Student: The target is a prophage transcriptional regulator from Betaproteobacteria, possibly a single domain of it: MPHDEYVLVPRLAVKASAGNGKLVWQVDEKGQRQAFRKAWLERLGMKPEYAATIVADGMSMAPRIEDGDSLVVNYKEHTIASGKVYVFTFAYELFIKRLYRGTDAVRVVSDNPDKSRYPDWQIPAERLNDLTVIARVVAVSGAI

The starting nanobody, numbered sequentially, is: EVQLVESGGGLVQAGGSLRLSCVASGITDDMNFMAWYRQPPGNERDWVATIMGDSTYYADSVKGRFTVSRDNAKNTLYLQMNSLEPEDTATYYCWDMIRQIWGQGTLVTVSS

Co-folded model of the target and the binder:
């Protein structure tokens, strides 16, 4: 395989830590990998070596992200830029949501327009210790 | 597996009080991150109150009148509603913030 054109992108693995229930995440360097063109990842604005994949669960980010979609993420990007989609943990649970940084809170937005089922909510500033940003979602692939 | 069931709604005169309950079944964890929402007739669902661990948060329209609490031994979330006004008329829903699931709602009607 010509390595100058492609990078093998690892999977982002998330597991509960022993003893306290906190989630621990890591790039699974030894698991299955997915090949992507380096130029495509660079057009998304990231270094190809920062790319990882994760599978979406649920419909809260529909229509753009649906259950079972493969997401390409930048796992070195941990700073919240308002209006971007992130993989994060809050209170030991994993989420994929759009985040908005405010002065007193981080607003958590599900992209699904059914707001009666998927309301916006907030993480108040005094609870930001319970929030860990893992990666920014930069691309989606899945069946149509 | 996890279900939330609200109860305690009903008809009450303005100035009265009600206590709503939300019982969770099928959970193995504490109810540490829970919220109440309400949907007035013909309107969108609005946030009412949130409990996050030992902290509570309230919409401006209910501050000082409503109190959210929980009893983890009974897997139950409560909303104590005092000094009720006709504008509090709505179907009240509990929401598990972590599991992203809703109860079926309980109707509160406040008459003038």
């Amino acid at each position: 395989m010509p390595h100058d054109e492609y990078v093998l992108v690892p999977r982002l693995a998330v597991k509960a830590s022993a003893g306290n229930g906190k989630l621990v995440w890591q790039v699974d360097e030894k698991g299955q990998r997915q090949a992507f063109r380096k130029a495509w990842l660079e057009r998304l604005g990231m270094k190809p070596e920062y790319a990882a994949t994760i599978v979406a669960d649920g419909m809260s980010m529909a229509p753009r992200i649906e259950d079972g979609d493969s997401l390409v993420v930048n796992y070195k990007e941990h700073t919240i830029a308002s209006g971007k989609v992130y993989v994060f943990t809050f209170a030991y649970e994993l989420f994929i949501k759009r985040l908005y940084r405010g002065t007193d809170a981080v607003r958590v937005v599900s992209d699904n327009p059914d707001k009666s089922r998927y309301p916006d909510w907030q993480i108040p500033a005094e609870r930001l210790n319970d929030l860990t940003v893992i990666a920014r979602v930069v691309a989606v692939s899945g069946a149509i | 597996e996890v279900q939330l069931v609200e109860s305690g709604g009903g008809l009450v005169q303005a100035g009265g009080s009600l206590r709503l309950s939300c019982v969770a079944s099928g959970i193995t964890d504490d109810m540490n991150f829970m919220a109440w929402y309400r949907q007035p007739p013909g309107n969108e669902r609005d946030w009412v109150a949130t409990i996050m661990g030992d902290s509570t948060y309230y919409a401006d329209s209910v501050k000082g009148r409503f109190t959210v609490s929980r009893d983890n031994a009974k897997n139950t979330l409560y909303l104590q509603m005092n000094s009720l006004e006709p504008e509090d008329t709505a179907t009240y829903y509990c929401w598990d913030m972590i599991r992203q699931i809703w109860g079926q709602g309980t109707l509160v009607t406040v008459s003038s």

Tutor: All structures and binding effects here are inferred by computation, not observed.

Student: What happens if we swap the binder's glycine 53 to tyrosine and tryptophan 95 to aspartate?

Tutor: The mutant ranks far below the starting design, which remains our reference. Gly53 in CDR2 only grazes the target's Arg127, while Trp95 in CDR3 rests against its Pro119 and Trp121. The mutant has no reliable placement. Trading a buried ring for a charge may be costly, but the swaps cannot be separated.

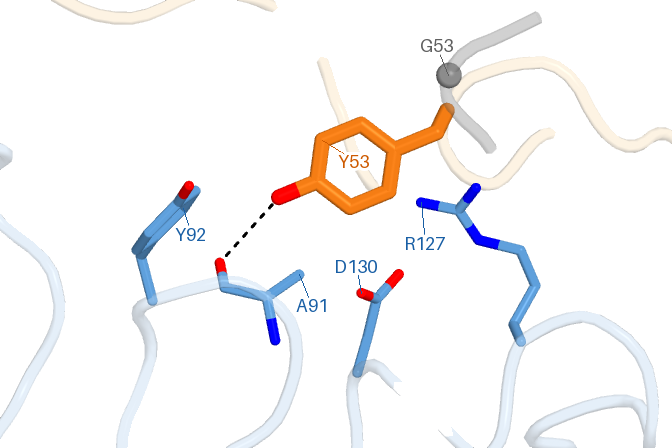
Glycine 53 to tyrosine near the target's Ala91, Tyr92 and Arg127, with the old side chain gray, the new one orange and target residues blue. These views use one predicted model apiece and draw its polar contacts as dashes; only those that persist from model to model count as bonds in the text.

Student: And glycine 53 to aspartate with tyrosine 57 to asparagine?

Tutor: That is a poorer predicted binder. In the reference, CDR2's Tyr57 lies against the target's Pro124 and hydrogen-bonds to its Glu126. Asparagine may be too short for this, though no dependable complex emerges to show it.

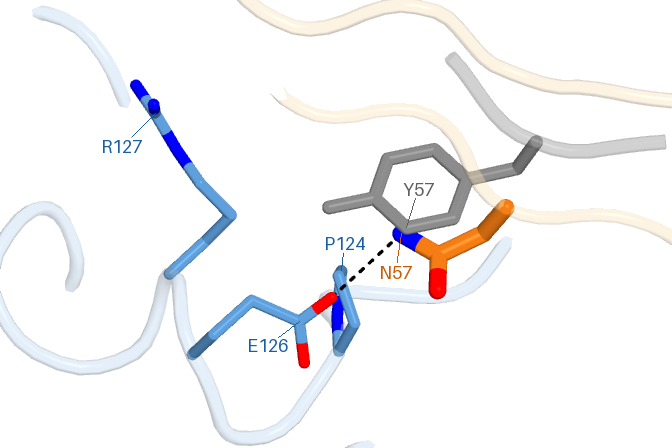
Tyrosine 57 to asparagine beside the target's Pro124, Glu126 and Arg127.

Student: What about serine 55 to asparagine with tyrosine 57 to phenylalanine?

Tutor: Expect a much weaker binder. CDR2's Ser55 merely brushes the target's Arg127. Phenylalanine keeps the ring but lacks the hydroxyl for Glu126; with two swaps and an uncertain binding position, that is only a possible cause.

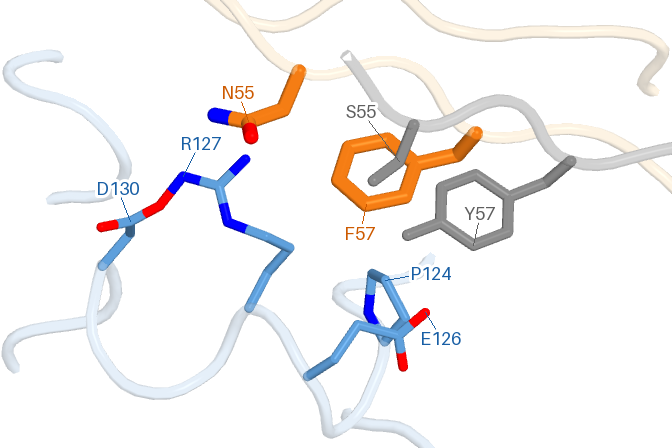
Tyrosine 57 to phenylalanine and serine 55 to asparagine near the target's Pro124, Glu126 and Arg127.

Student: Tyrosine 57 to valine alone?

Tutor: It ranks much lower, so this position matters in itself. No convincing pose forms. Valine is hydrophobic but short, and presumably cannot replace tyrosine's broad contact with the target.

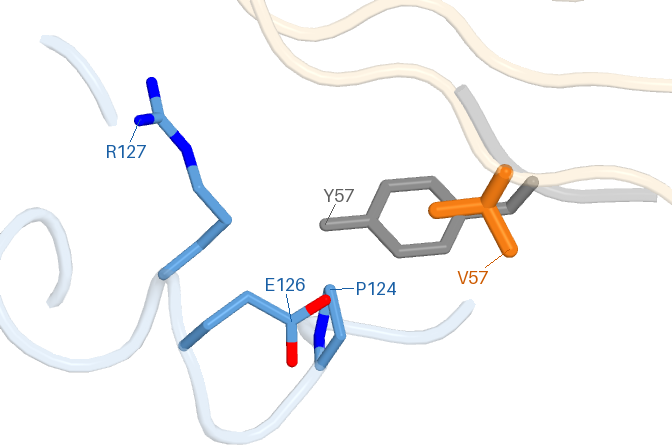
Tyrosine 57 to valine by the target's Pro124 and Glu126.

Student: How about tyrosine 57 to lysine and isoleucine 98 to arginine?

Tutor: This mutant is expected to bind more weakly. CDR3's Ile98 touches the target's Glu93, so both new positive charges replace residues near glutamates. Yet the complex is too uncertain to show any pairing: a nearby opposite charge guarantees nothing.

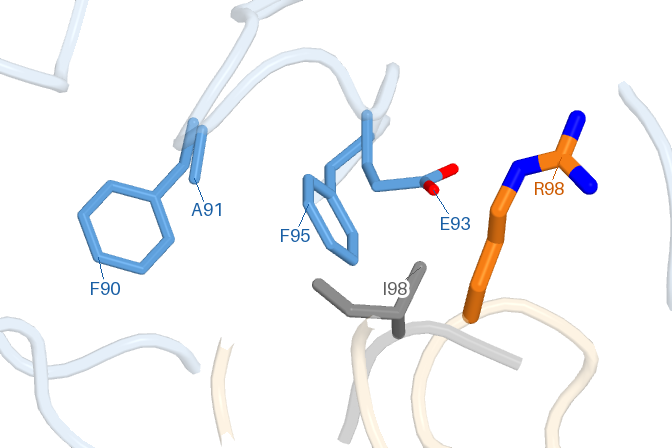
Isoleucine 98 to arginine near the target's Phe90, Glu93 and Phe95.

Student: Methionine 52 to glutamate, with glycine 53 to threonine?

Tutor: A far poorer predicted binder, without a trustworthy pose. CDR2's Met52 nestles against the target's Pro124 and Arg127, and its backbone hydrogen-bonds to that arginine. Glutamate may suit this snug spot badly, or threonine may restrict the loop.

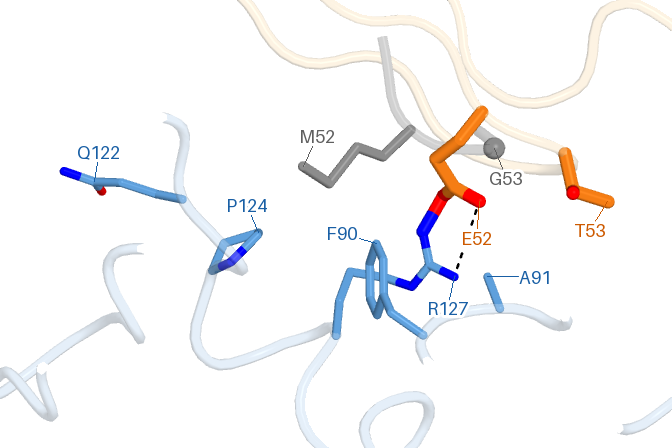
Methionine 52 to glutamate and glycine 53 to threonine near the target's Phe90, Pro124 and Arg127.

Student: Serine 55 to aspartate and tyrosine 57 to asparagine?

Tutor: The pair ranks far lower, and its placement is unresolved. An acid near the target's Arg127 apparently does not make up for losing the tyrosine, and could itself be harmful.

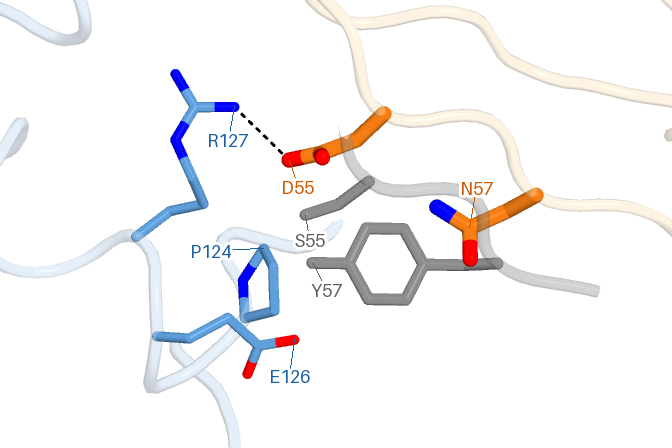
Tyrosine 57 to asparagine and serine 55 to aspartate beside the target's Glu126 and Arg127.

Student: What do methionine 31 to leucine and methionine 97 to isoleucine do?

Tutor: This mutant ranks higher and becomes the reference. CDR1's position 31 makes no lasting target contact either way. In CDR3, Ile97 leans on the target's Trp121 as methionine did, and neighboring Ile98 now reaches the target's Phe90. The stiffer isoleucine might steady the loop, but neither swap can take sole credit.

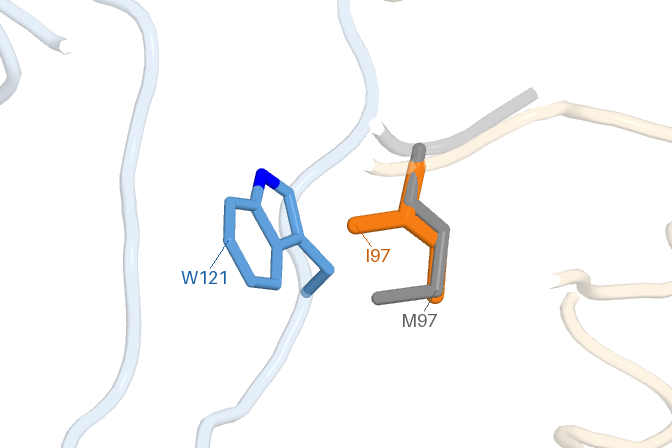
Methionine 97 to isoleucine against the target's Trp121.

Student: On that reference, phenylalanine 33 to alanine and methionine 52 to valine?

Tutor: Predicted binding is much weaker, with no clear way of docking. CDR1's Phe33 covers the target's Phe90 and Ala91, and Met52 now touches Phe90 too. Shrinking both probably leaves that hydrophobic patch underfilled.

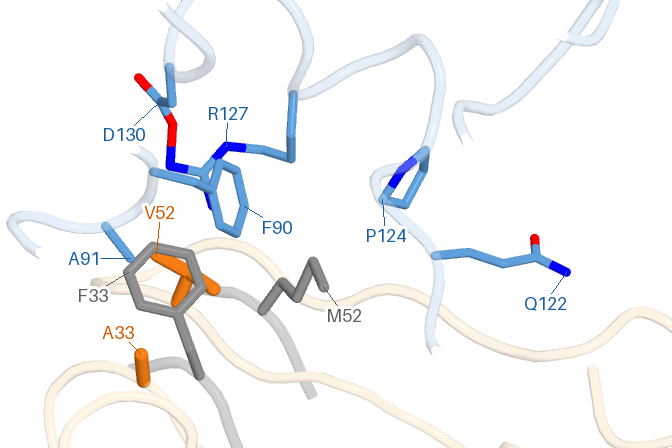
Methionine 52 to valine and phenylalanine 33 to alanine near the target's Phe90, Ala91 and Pro124.

Student: Isoleucine 98 to alanine with glutamine 100 to glutamate?

Tutor: That makes a better predicted binder, and both swaps carry forward. CDR3's Gln100 touched the target's Phe95 and hydrogen-bonded to its Lys97. Glutamate forms a salt bridge with that lysine, hydrogen-bonds to the target's Ser60 and meets its Tyr118. Ala98 keeps the target's Glu93 and trades Phe90 for Phe95.

The binder's Phe33 also leaves the target's Ala91 for Phe95 and Trp121, while framework Tyr37 loses a hydrogen bond to the target's Asp120 backbone and framework Arg45 stops packing against its Ser116. Charge pairing and reduced bulk may both help.

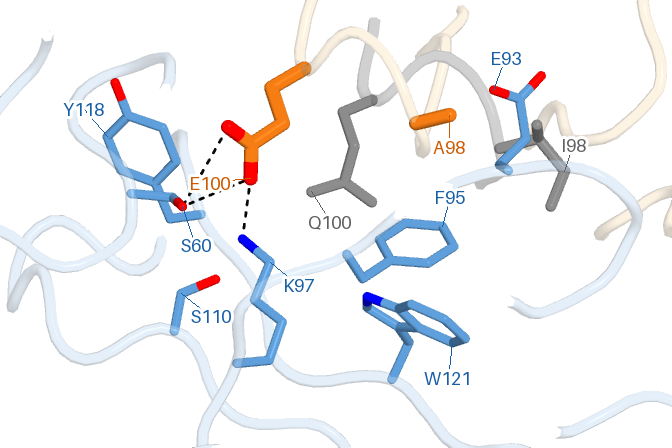
Glutamine 100 to glutamate and isoleucine 98 to alanine among the target's Ser60, Glu93, Phe95, Lys97 and Tyr118.

Student: Methionine 52 to leucine?

Tutor: It ranks about level, so methionine stays. Leucine retains the target's Phe90 and the backbone bond to Arg127, while packing against Arg127 instead of Pro124. The binder's Ser55 also hydrogen-bonds to that arginine. Similar hydrophobic bulk seems to serve equally.

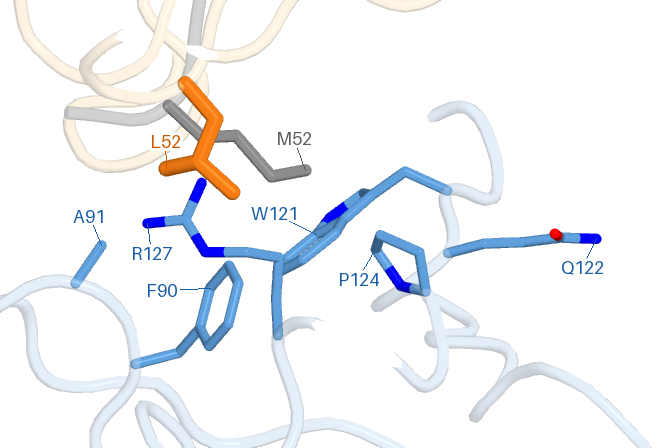
Methionine 52 to leucine near the target's Phe90, Pro124 and Arg127.

Student: Tyrosine 57 to proline?

Tutor: The mutant ranks lower. In this reference, Tyr57 only packs against the target's Pro124, and proline loses that contact. The binder's Ser55 gains a hydrogen bond to the target's Arg127, apparently too little compensation.

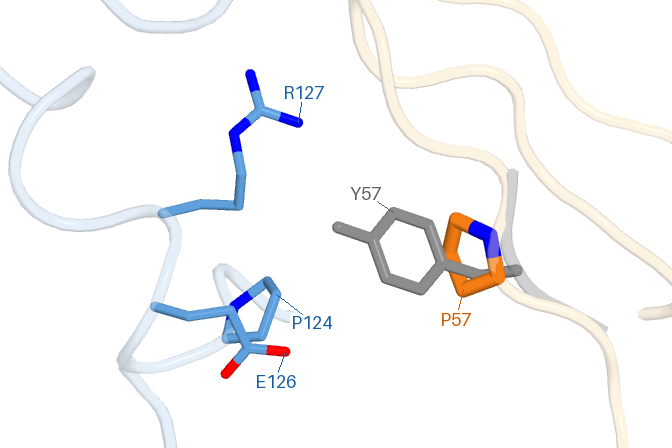
Tyrosine 57 to proline beside the target's Pro124 and Arg127.

Student: Phenylalanine 33 to leucine?

Tutor: It is expected to be a stronger binder, and is the new reference. Both side chains touch the target's Phe90, Phe95 and Trp121, so the contacts don't explain the gain. Leucine may simply fit more comfortably among those rings.

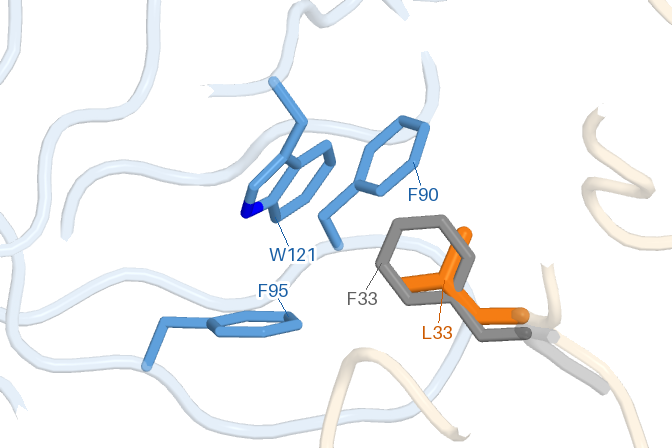
Phenylalanine 33 to leucine among the target's Phe90, Phe95 and Trp121.

Student: Then leucine 33 to glutamate?

Tutor: It ranks far lower. Glutamate gains a salt bridge with the target's Arg127 and touches Phe90 and Ala91, but abandons Phe95 and Trp121. The binder's Glu100 also loses its bond to the target's Ser60. Hydrophobic filling seems worth more here than a charge pair.

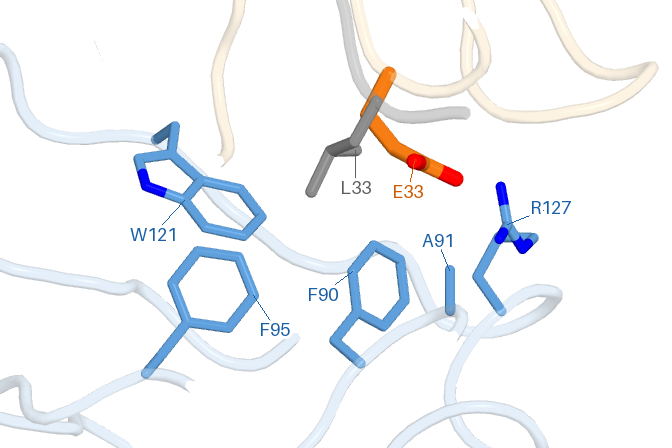
Leucine 33 to glutamate near the target's Phe90, Phe95, Trp121 and Arg127.

Student: Alanine 98 to leucine?

Tutor: This is a much poorer predicted binder. Leucine touches the same target residues, Glu93 and Phe95, but the binder's Leu33 loses the target's Trp121, and Glu100 loses Ser60. The extra bulk probably pushes the surfaces apart.

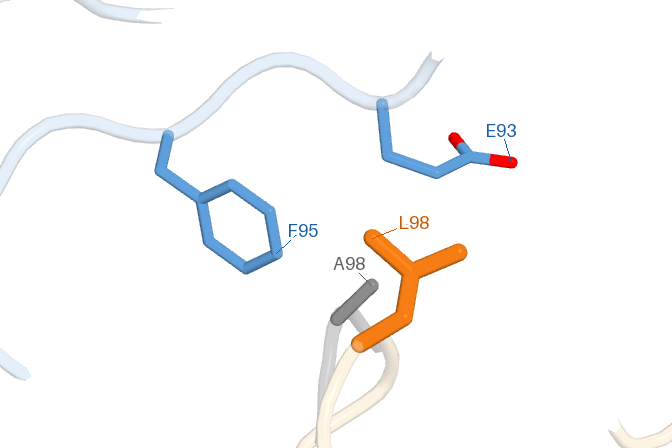
Alanine 98 to leucine by the target's Glu93 and Phe95.

Student: Leucine 33 to tyrosine with glutamate 100 to tyrosine?

Tutor: Expected binding is far weaker. Tyr33 touches only the target's Phe90 and Ala91. Tyr100 lies against the target's Phe95, Lys97 and Tyr118 and hydrogen-bonds to its Trp121, but the salt bridge and Ser60 bond are gone. The binder's Ala98 also loses Phe95. Crowding and the lost charge could both contribute.

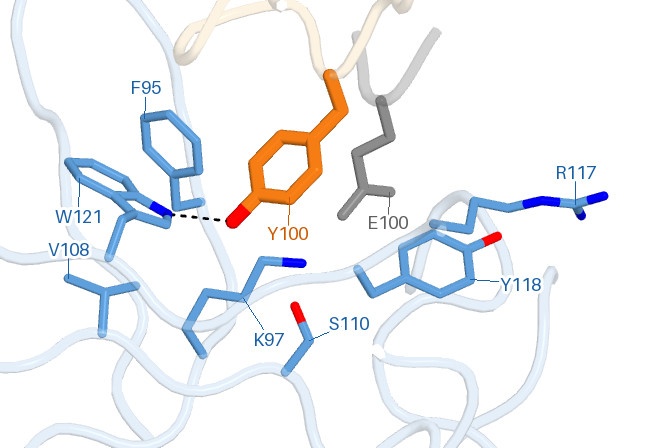
Glutamate 100 to tyrosine near the target's Phe95, Lys97, Tyr118 and Trp121.

Student: Which design is best overall?

Tutor: The one with Leu31, Leu33, Ile97, Ala98 and Glu100. It ranks far above the start, and its interface is confidently predicted: EVQLVESGGGLVQAGGSLRLSCVASGITDDLNLMAWYRQPPGNERDWVATIMGDSTYYADSVKGRFTVSRDNAKNTLYLQMNSLEPEDTATYYCWDIAREIWGQGTLVTVSS

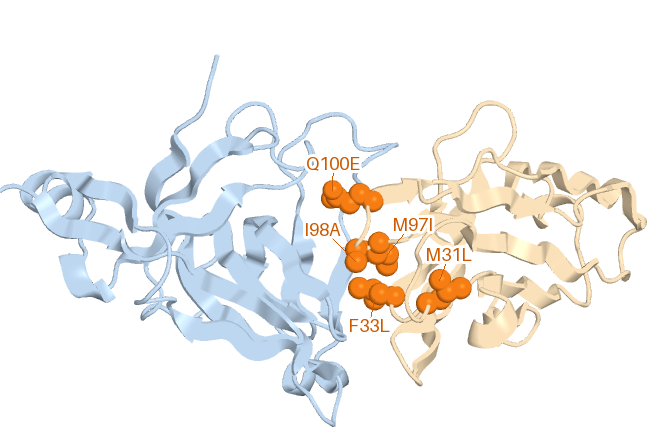
The final complex, with the target pale blue, the binder pale orange and side chains differing from the start as orange spheres.

Student: So what does this target want from a binder?

Tutor: The predictions favor hydrophobic cover for the target's Phe90, Phe95, Pro119, Trp121 and Pro124. On the binder, that means leucine at 33, methionine or leucine at 52, Tyr57, Trp95 and Ile97. They also favor a small residue at 98, with Glu100 facing the target's Lys97 and Ser60. The untested framework residues Tyr37, Arg45 and Trp102 hold the target's loop from Ser116 to Pro119.

They argue against replacing Tyr57, placing an acid at 33 or adding bulk at 98. Changing Gly53, or putting charges at 52 or 95, also looks risky, though those swaps appear only in pairs.